Q: What is the target, and where does the binder sit?

A: It is an ABM domain-containing protein, or possibly one domain of it. A helical minibinder of 69 residues lies against a mostly helical patch of its surface.

Q: The target sequence is: MSFFVRARFEVPPRRRAEFEQLALALREQARDEPGTLTYRWFSAGQGSYTVIEQYTDPAAGVAHNQRAAALLERVAGCAELMAAEIYGSVDDRLRSWAAAQPQVTVLPEVPQD

The starting binder is: KYYTEKQSLKRIKEKAVELGYKASNLVLSFFATVGIYEFMQKKGSDEISEKDFNRVFDEALEEYREAVK

Computed backbone of the complex, before any changes:
């Protein structure tokens, strides 16, 4: 089932141009990922950024993170991850990884009939 | 010695620190966690021997290092 990610970053003034180029590179790479349905960056001003992601299934999310590892590593070098929220049904590997990260929260979908 | 999934996650952070990474390194921990999960799924087990854990971690570390070049 598809699931969503919302992540928030804080970036110091002198690193914002670098961060924005990395964010655009991530979006451009995501355009070529068949399992990545949405990958969009938003700015709240003052160096606060949010990315909204959607993947067809947990395997697609894993594939994105592995393929994007170099860009994600560089993001970690210039930005602070304030929170990440994972919405929906995820598999055991994503749930386990998320549980080990203090700023990451999994929000299951409201039960349906 | 065998590790459960929870023990494996703790061990991943310990090995990362031993190698000079932050325990909170999200990308390395992601590669290692995926590797351990895939091993357990393929074997049909909810635990992993220390020998197999070390081999799977080293493979994941190599994949991580190559990926972040």
């Amino acid at each position: 089932m598809s699931f969503f990610v919302r992540a928030r970053f804080e970036v110091p003034p002198r690193r914002r141009a670098e961060f924005e180029q990395l964010a655009l590179a991530l979006r451009e790479q995501a355009r070529d990922e068949p399992g990545t349905l949405t990958y969009r960056w938003f700015s709240a001003g003052q160096g606060s950024y949010t990315v909204i992601e959607q993947y067809t299934d947990p395997a697609a999310g894993v594939a994105h993170n592995q393929r994007a590892a170099a860009l994600l590593e560089r993001v970690a070098g210039c930005a602070e991850l304030m929170a990440a929220e994972i919405y929906g049904s995820v598999d055991d590997r994503l749930r386990s990884w998320a549980a080990a990260q203090p700023q990451v929260t999994v929000l299951p979908e409201v039960p349906q009939d | 010695k065998y590790y459960t999934e929870k023990q494996s996650l703790k061990r991943i952070k310990e090995k990362a620190v031993e190698l000079g990474y932050k325990a909170s390194n999200l990308v390395l921990s992601f590669f290692a966690t995926v590797g351990i999960y895939e091993f357990m799924q393929k074997k049909g087990s909810d635990e992993i021997s220390e020998k197999d854990f070390n081999r799977v971690f080293d493979e994941a570390l190599e994949e991580y290092r190559e990926a972040v070049k």

How are mutations in this binder judged?

A: All structures and effects on binding here are computed predictions, not measurements. Each variant is made from and compared with the template, the best design so far.

Q: Would the Leu9Gln variant bind more weakly than the starting design, or more strongly?

A: Much more strongly, by prediction, and it becomes the template. Leu9, in the binder's first helix, rests against target Ser96. Glutamine hydrogen-bonds to that serine and reaches target Ala100, so an amide probably suits the serine's hydroxyl better than a hydrocarbon does.

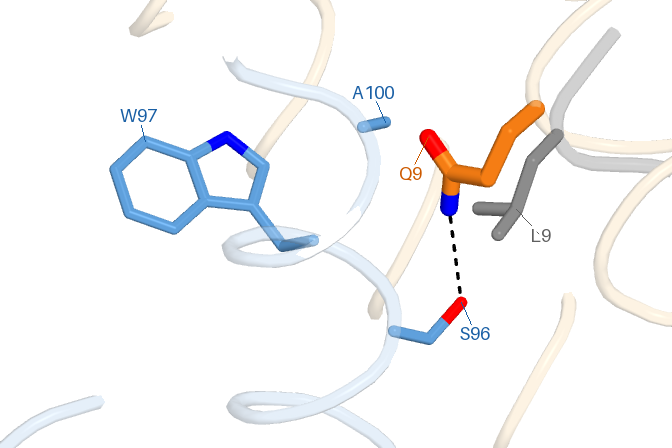
Leu9Gln, with the old side chain gray, the new one orange, and target Ser96, Trp97 and Ala100 blue. Here and below, any dashes link polar atoms that lie close in one sampled model; a bond that most other predictions lack is treated as absent in the text.

Q: How does Val27Phe compare with the template?

A: It is predicted to bind far more weakly, so valine stays. Val27, in the second helix, touches target Ala69 and Leu72. Phenylalanine keeps only Leu72, and binder Val68 loses target Ala70. Hydrogen bonds appear elsewhere, though, so the contacts leave the size of the drop unexplained.

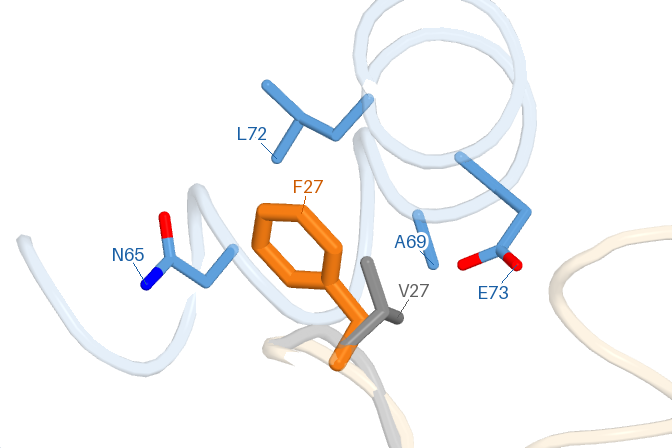
Val27Phe beside target Asn65, Ala69, Leu72 and Glu73.

Q: With Leu19Asn, would the complex be more or less stable?

A: More stable, as modelled, and the mutation is carried forward. Neither residue at this first-helix position makes steady contact with the target. Binder Gln9 gains packing against target Ser96, but any link is indirect and the cause is unclear.

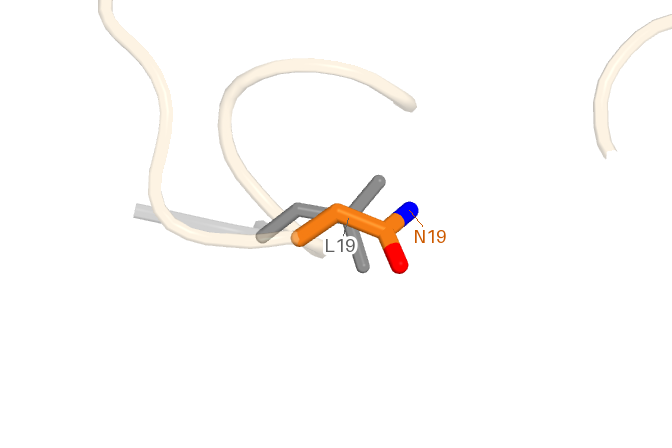
Leu19Asn, with no target residue near enough to show.

Q: What is the verdict on Lys13Ile?

A: Strongly detrimental in the prediction, so lysine remains. From the first helix, Lys13 lies against target Ala100 and hydrogen-bonds to its backbone. Isoleucine's side chain cannot donate that bond and only grazes Ala100. Hydrogen bonds from binder Gln9 to target Ser96 and from the binder's Leu26 backbone to target Trp97 also disappear.

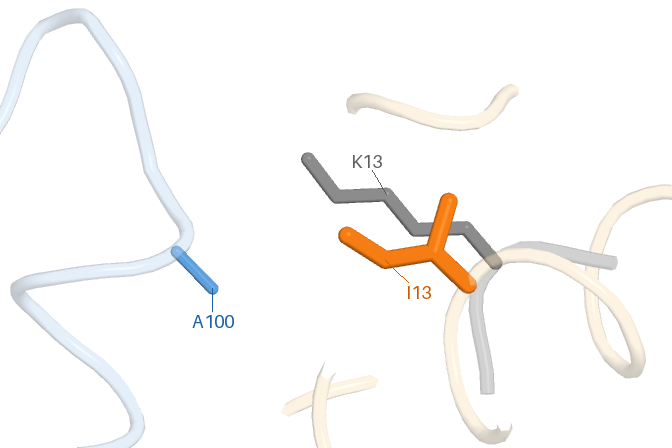
Lys13Ile beside target Ala100.

Q: Is binding better after Leu26Tyr?

A: No, predicted binding is about unchanged, and leucine stays. In the second helix, Leu26 touches target Trp97 and Gln101. Tyrosine trades Gln101 for target Ala76 and Leu81, but keeps both the packing and the backbone hydrogen bond with Trp97, which may matter more.

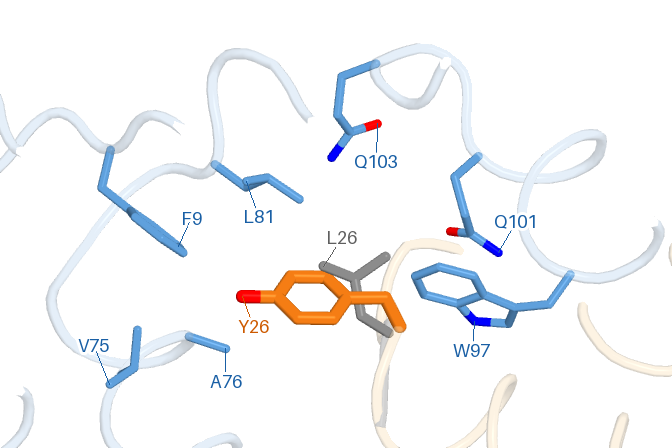
Leu26Tyr among target residues including Ala76, Leu81, Trp97 and Gln101.

Q: Would Glu5Pro weaken binding or strengthen it?

A: Probably neither; the predictions are roughly equal, and the template stands. Glu5, in the first helix, only brushes target Asp92 and Ser96, and proline brushes Ser96. There seems to be little contact to lose in this template.

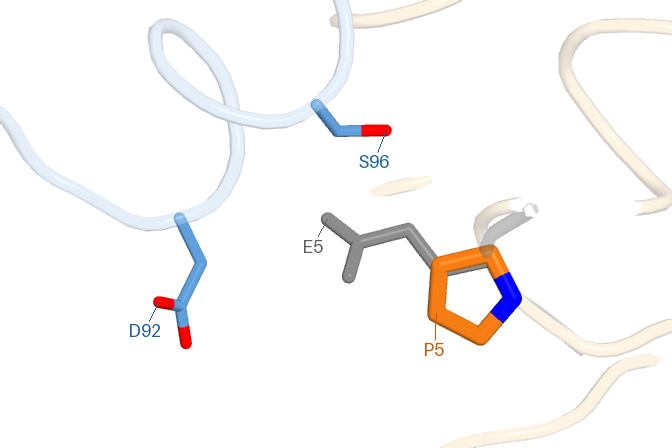
Glu5Pro near target Asp92 and Ser96.

Q: Describe how Lys13Trp binds relative to the template.

A: Its computed binding is much weaker, so it is set aside. Tryptophan skims target Ala100 and Gln101 without replacing lysine's hydrogen bond. As with isoleucine, binder Leu26 loses its bond to target Trp97, and binder Tyr37 leaves target Asp92. Lysine's flexible reach to the target backbone may steady the wider interface.

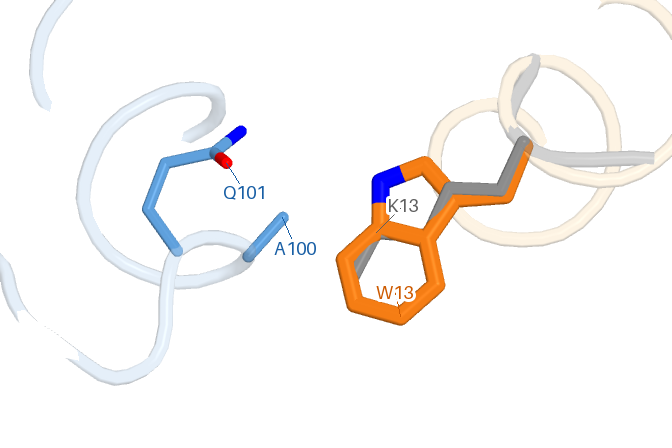
Lys13Trp beside target Ala100 and Gln101.

Q: If Val68Thr goes in, is the complex more or less stable?

A: It is expected to be about equally stable, and valine is retained. Val68, in the third helix, meets target Ala69, Ala70 and Glu73. The similarly shaped threonine keeps Ala69 and Glu73, which apparently suffices.

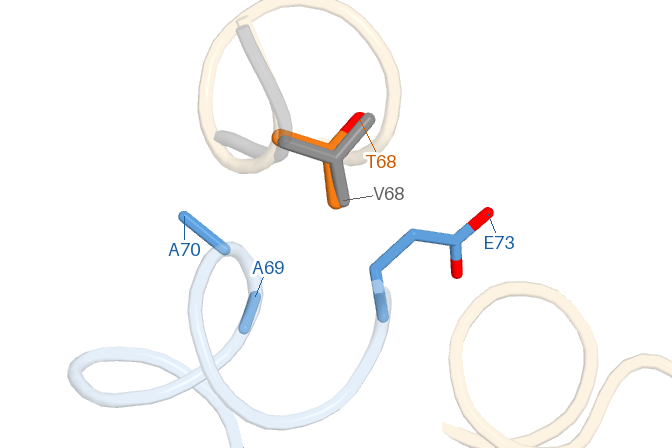
Val68Thr with target Ala69, Ala70 and Glu73.

Q: And the verdict on Asn25Gln?

A: Neutral by prediction, so it is not adopted. Asn25, in a binder loop, hardly reaches target Glu73. The longer glutamine hydrogen-bonds to it, while binder Gln9 loses packing against target Ser96, perhaps offsetting the gain.

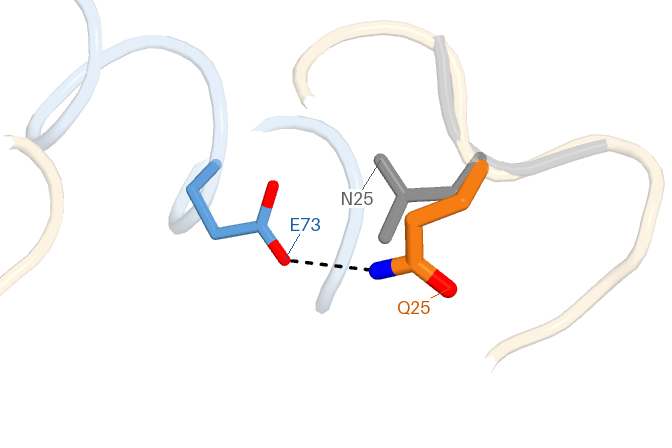
Asn25Gln near target Glu73.

Q: Does Val27Ile improve binding?

A: No, modelled binding stays about level, and the template is unchanged. Isoleucine, branched and nonpolar like valine, touches the same target residues, Ala69 and Leu72. Binder Val68 loses target Ala70 at no evident cost.

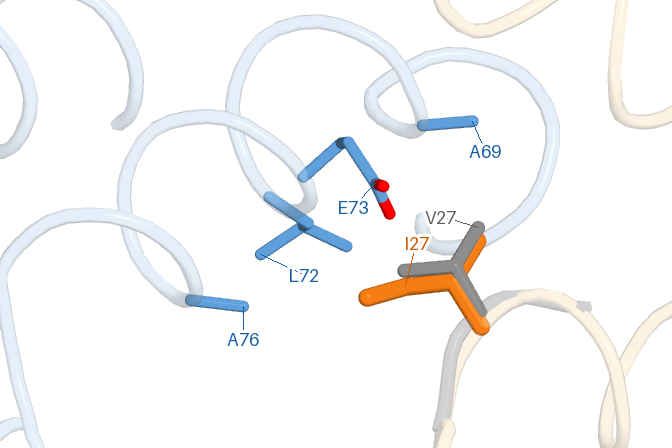
Val27Ile beside target Ala69, Leu72, Glu73 and Ala76.

Q: Would the Tyr37Val variant be a weaker binder or a stronger one?

A: Stronger, according to the prediction, and it becomes the template. At this second-helix position, valine lies against target Asp92 and Arg93 as tyrosine does. Binder Glu5 gains a salt bridge to target Arg95, binder Gln9 bonds to the target's Ser96 backbone, and binder Val27 reaches target Glu73, although some packing is lost elsewhere. The smaller side chain may let the binder settle differently.

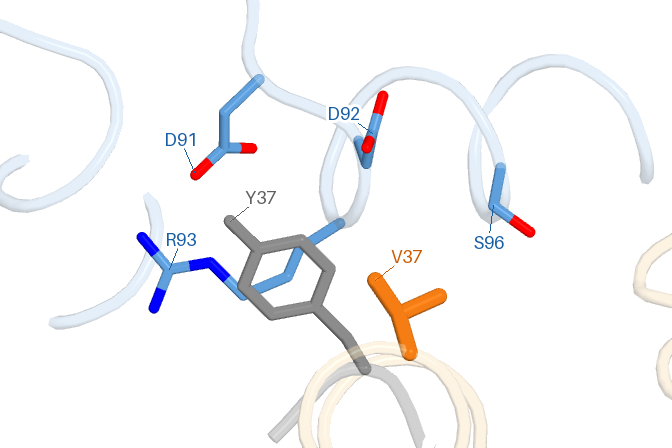
Tyr37Val with target Asp91, Asp92, Arg93 and Ser96.

Q: How does Glu38Gln compare with that template?

A: It is predicted to bind about as well, and glutamate stays. Glu38, in the second helix, forms a salt bridge with target Arg93. Glutamine keeps the packing against that arginine and hydrogen-bonds to it, suggesting that a neutral polar partner is enough.

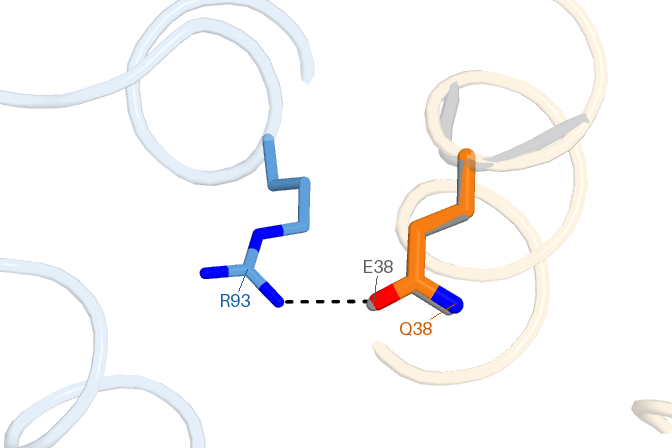
Glu38Gln beside target Arg93.

Q: Would Gln41Lys make the complex more or less stable?

A: Computed stability is much the same, so the template holds. Gln41, in the second helix, makes only glancing contact with target Asp92. Lysine finds no steady partner, despite the opposite charge nearby.

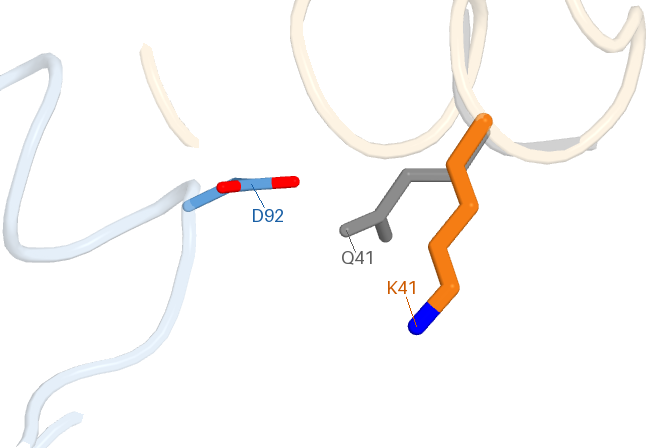
Gln41Lys near target Asp92.

Q: What is the call on Ser29Thr?

A: Neutral, as modelled, and serine stays. From the second helix, Ser29 hydrogen-bonds to target Trp97 and Gln101. Threonine, which also carries a hydroxyl, keeps only the Trp97 bond, while binder Lys13 regains packing against target Ala100.

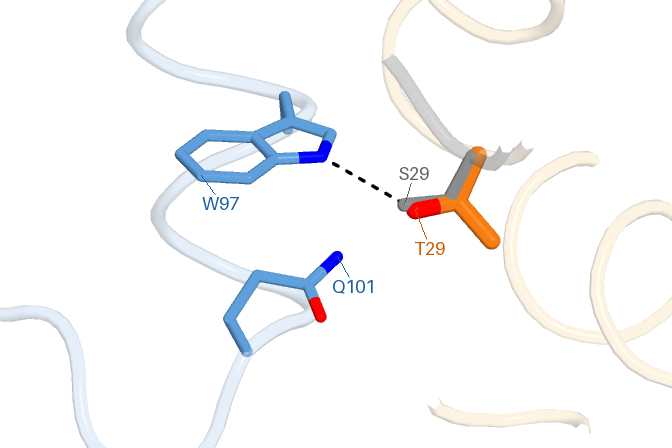
Ser29Thr with target Trp97 and Gln101.

Q: Is binding better with Ser29Asp?

A: No, it is predicted to be about the same, so serine again remains. Aspartate keeps the hydrogen bond to target Gln101 and rests against target Trp97. Among other shifts, binder Lys13 moves its hydrogen bond from target Ala100 to Gln101. Either of serine's bonds seems dispensable while the other persists.

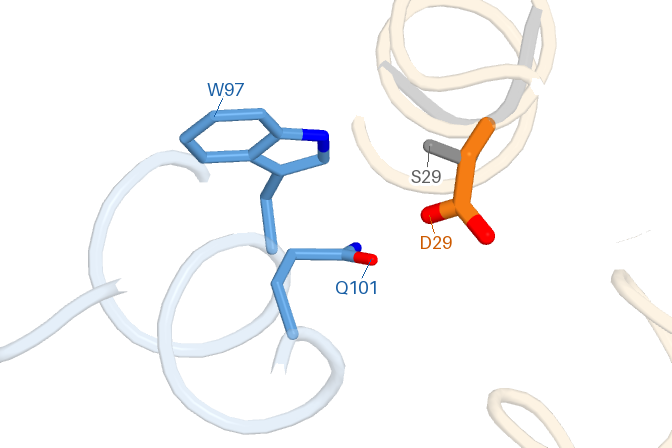
Ser29Asp with target Trp97 and Gln101.

Q: Would Val34Glu bind more weakly or more strongly?

A: Far more weakly, the prediction says, so valine is kept. Val34, in the second helix, sits against target Arg93. Glutamate gives up that contact, forms no salt bridge, and hydrogen-bonds to target Gln66 instead. Binder Ser29 also loses its bond to target Gln101. This spot probably suits nonpolar packing better than a charge.

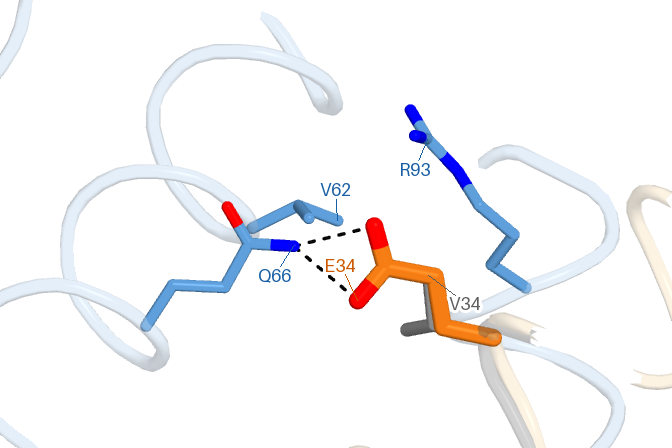
Val34Glu among target Val62, Gln66 and Arg93.

Q: Describe how Phe30Val compares with the template.

A: Its expected binding is weaker, and phenylalanine stays. Phe30, in the second helix, spans target Val62, Asn65, Leu94 and Trp97, whereas valine reaches only Trp97. Binder Leu26 and Ser29 lose hydrogen bonds too. The ring likely fills a space that valine cannot.

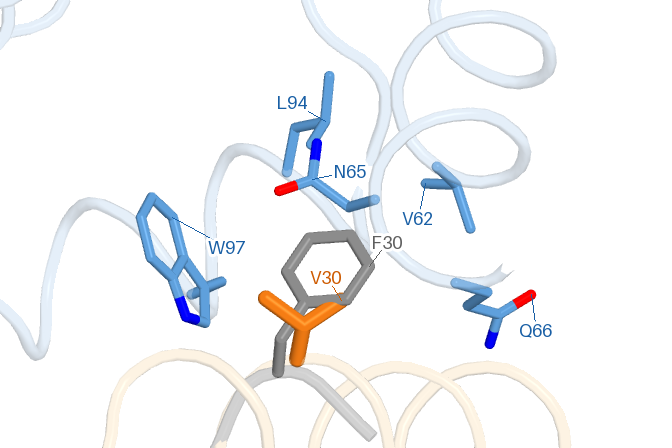
Phe30Val among target Val62, Asn65, Gln66, Leu94 and Trp97.

Q: With Val27Tyr, is the complex more or less stable?

A: About equally stable in the prediction, so valine remains. Of valine's target partners, Ala69, Leu72 and Glu73, tyrosine keeps only Leu72. Phenylalanine makes much the same contact in an earlier template yet fares badly, so bulk alone cannot explain that result. The hydroxyl or the changed template could account for the difference.

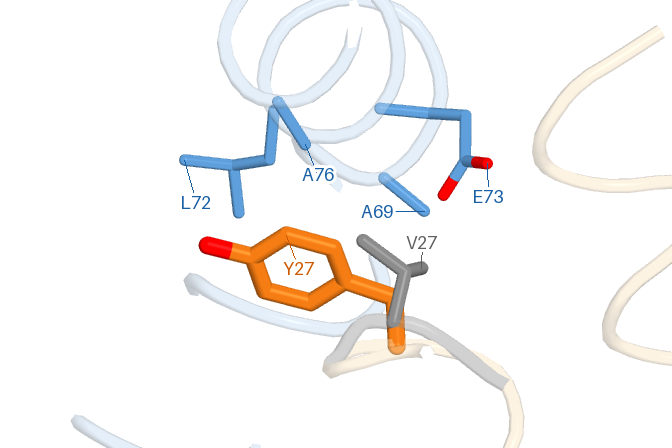
Val27Tyr beside target Ala69, Leu72, Glu73 and Ala76.

Q: What is the verdict on Ser29Phe?

A: Detrimental, as computed, and it is not kept. Phenylalanine leans on target Trp97 and Ala100 but cannot make serine's hydrogen bonds. Binder Lys13 loses its bond to Ala100, and binder Leu26 loses packing against target Leu81 and Trp97, suggesting that the ring crowds its neighbours.

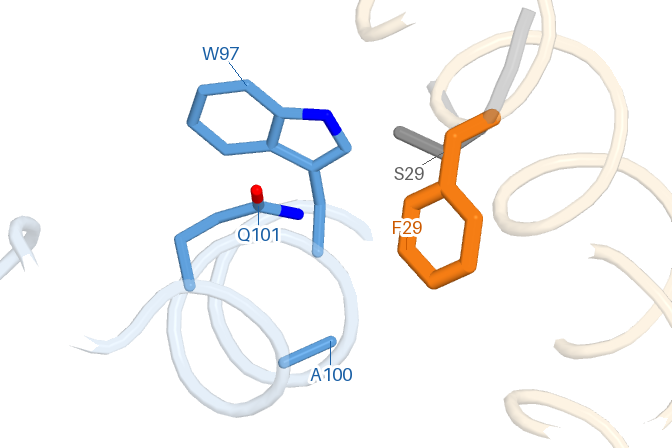
Ser29Phe with target Trp97, Ala100 and Gln101.

Q: Which design is best overall?

A: The variant carrying Leu9Gln+Leu19Asn+Tyr37Val. It is predicted to bind far better than the starting design, and its interface is modelled with confidence.

Its sequence is: KYYTEKQSQKRIKEKAVENGYKASNLVLSFFATVGIVEFMQKKGSDEISEKDFNRVFDEALEEYREAVK

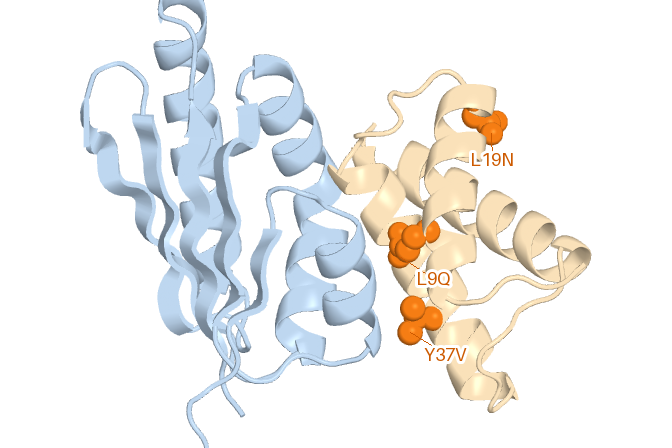
The whole complex, with the target pale blue, the binder pale orange, and the Leu9Gln+Leu19Asn+Tyr37Val side chains as orange spheres.

Q: What does this target want from a binder?

A: The predictions favor a nonpolar centre on the binder's second helix, with a large ring at position 30 against target Val62, Leu94 and Trp97. Leucine or tyrosine serves at 26, and compact valines at 34 and 37 suit target Arg93. At 27, valine, isoleucine and tyrosine perform alike. On the binder's third helix, Tyr64 and Val68 meet target Glu73, with threonine also tolerated at 68.

Around that centre, they favor well-placed hydrogen bonds: binder Gln9 to target Ser96, binder Lys13 to the target's Ala100 backbone, and a small polar residue at binder position 29 to target Trp97 or Gln101. Glutamate or glutamine at 38 can partner target Arg93. Asparagine is preferred to leucine at 19, away from the interface, for no clear reason.

The predictions argue against isoleucine or tryptophan at binder position 13, phenylalanine at 27 or 29, glutamate at 34, and shrinking Phe30 to valine.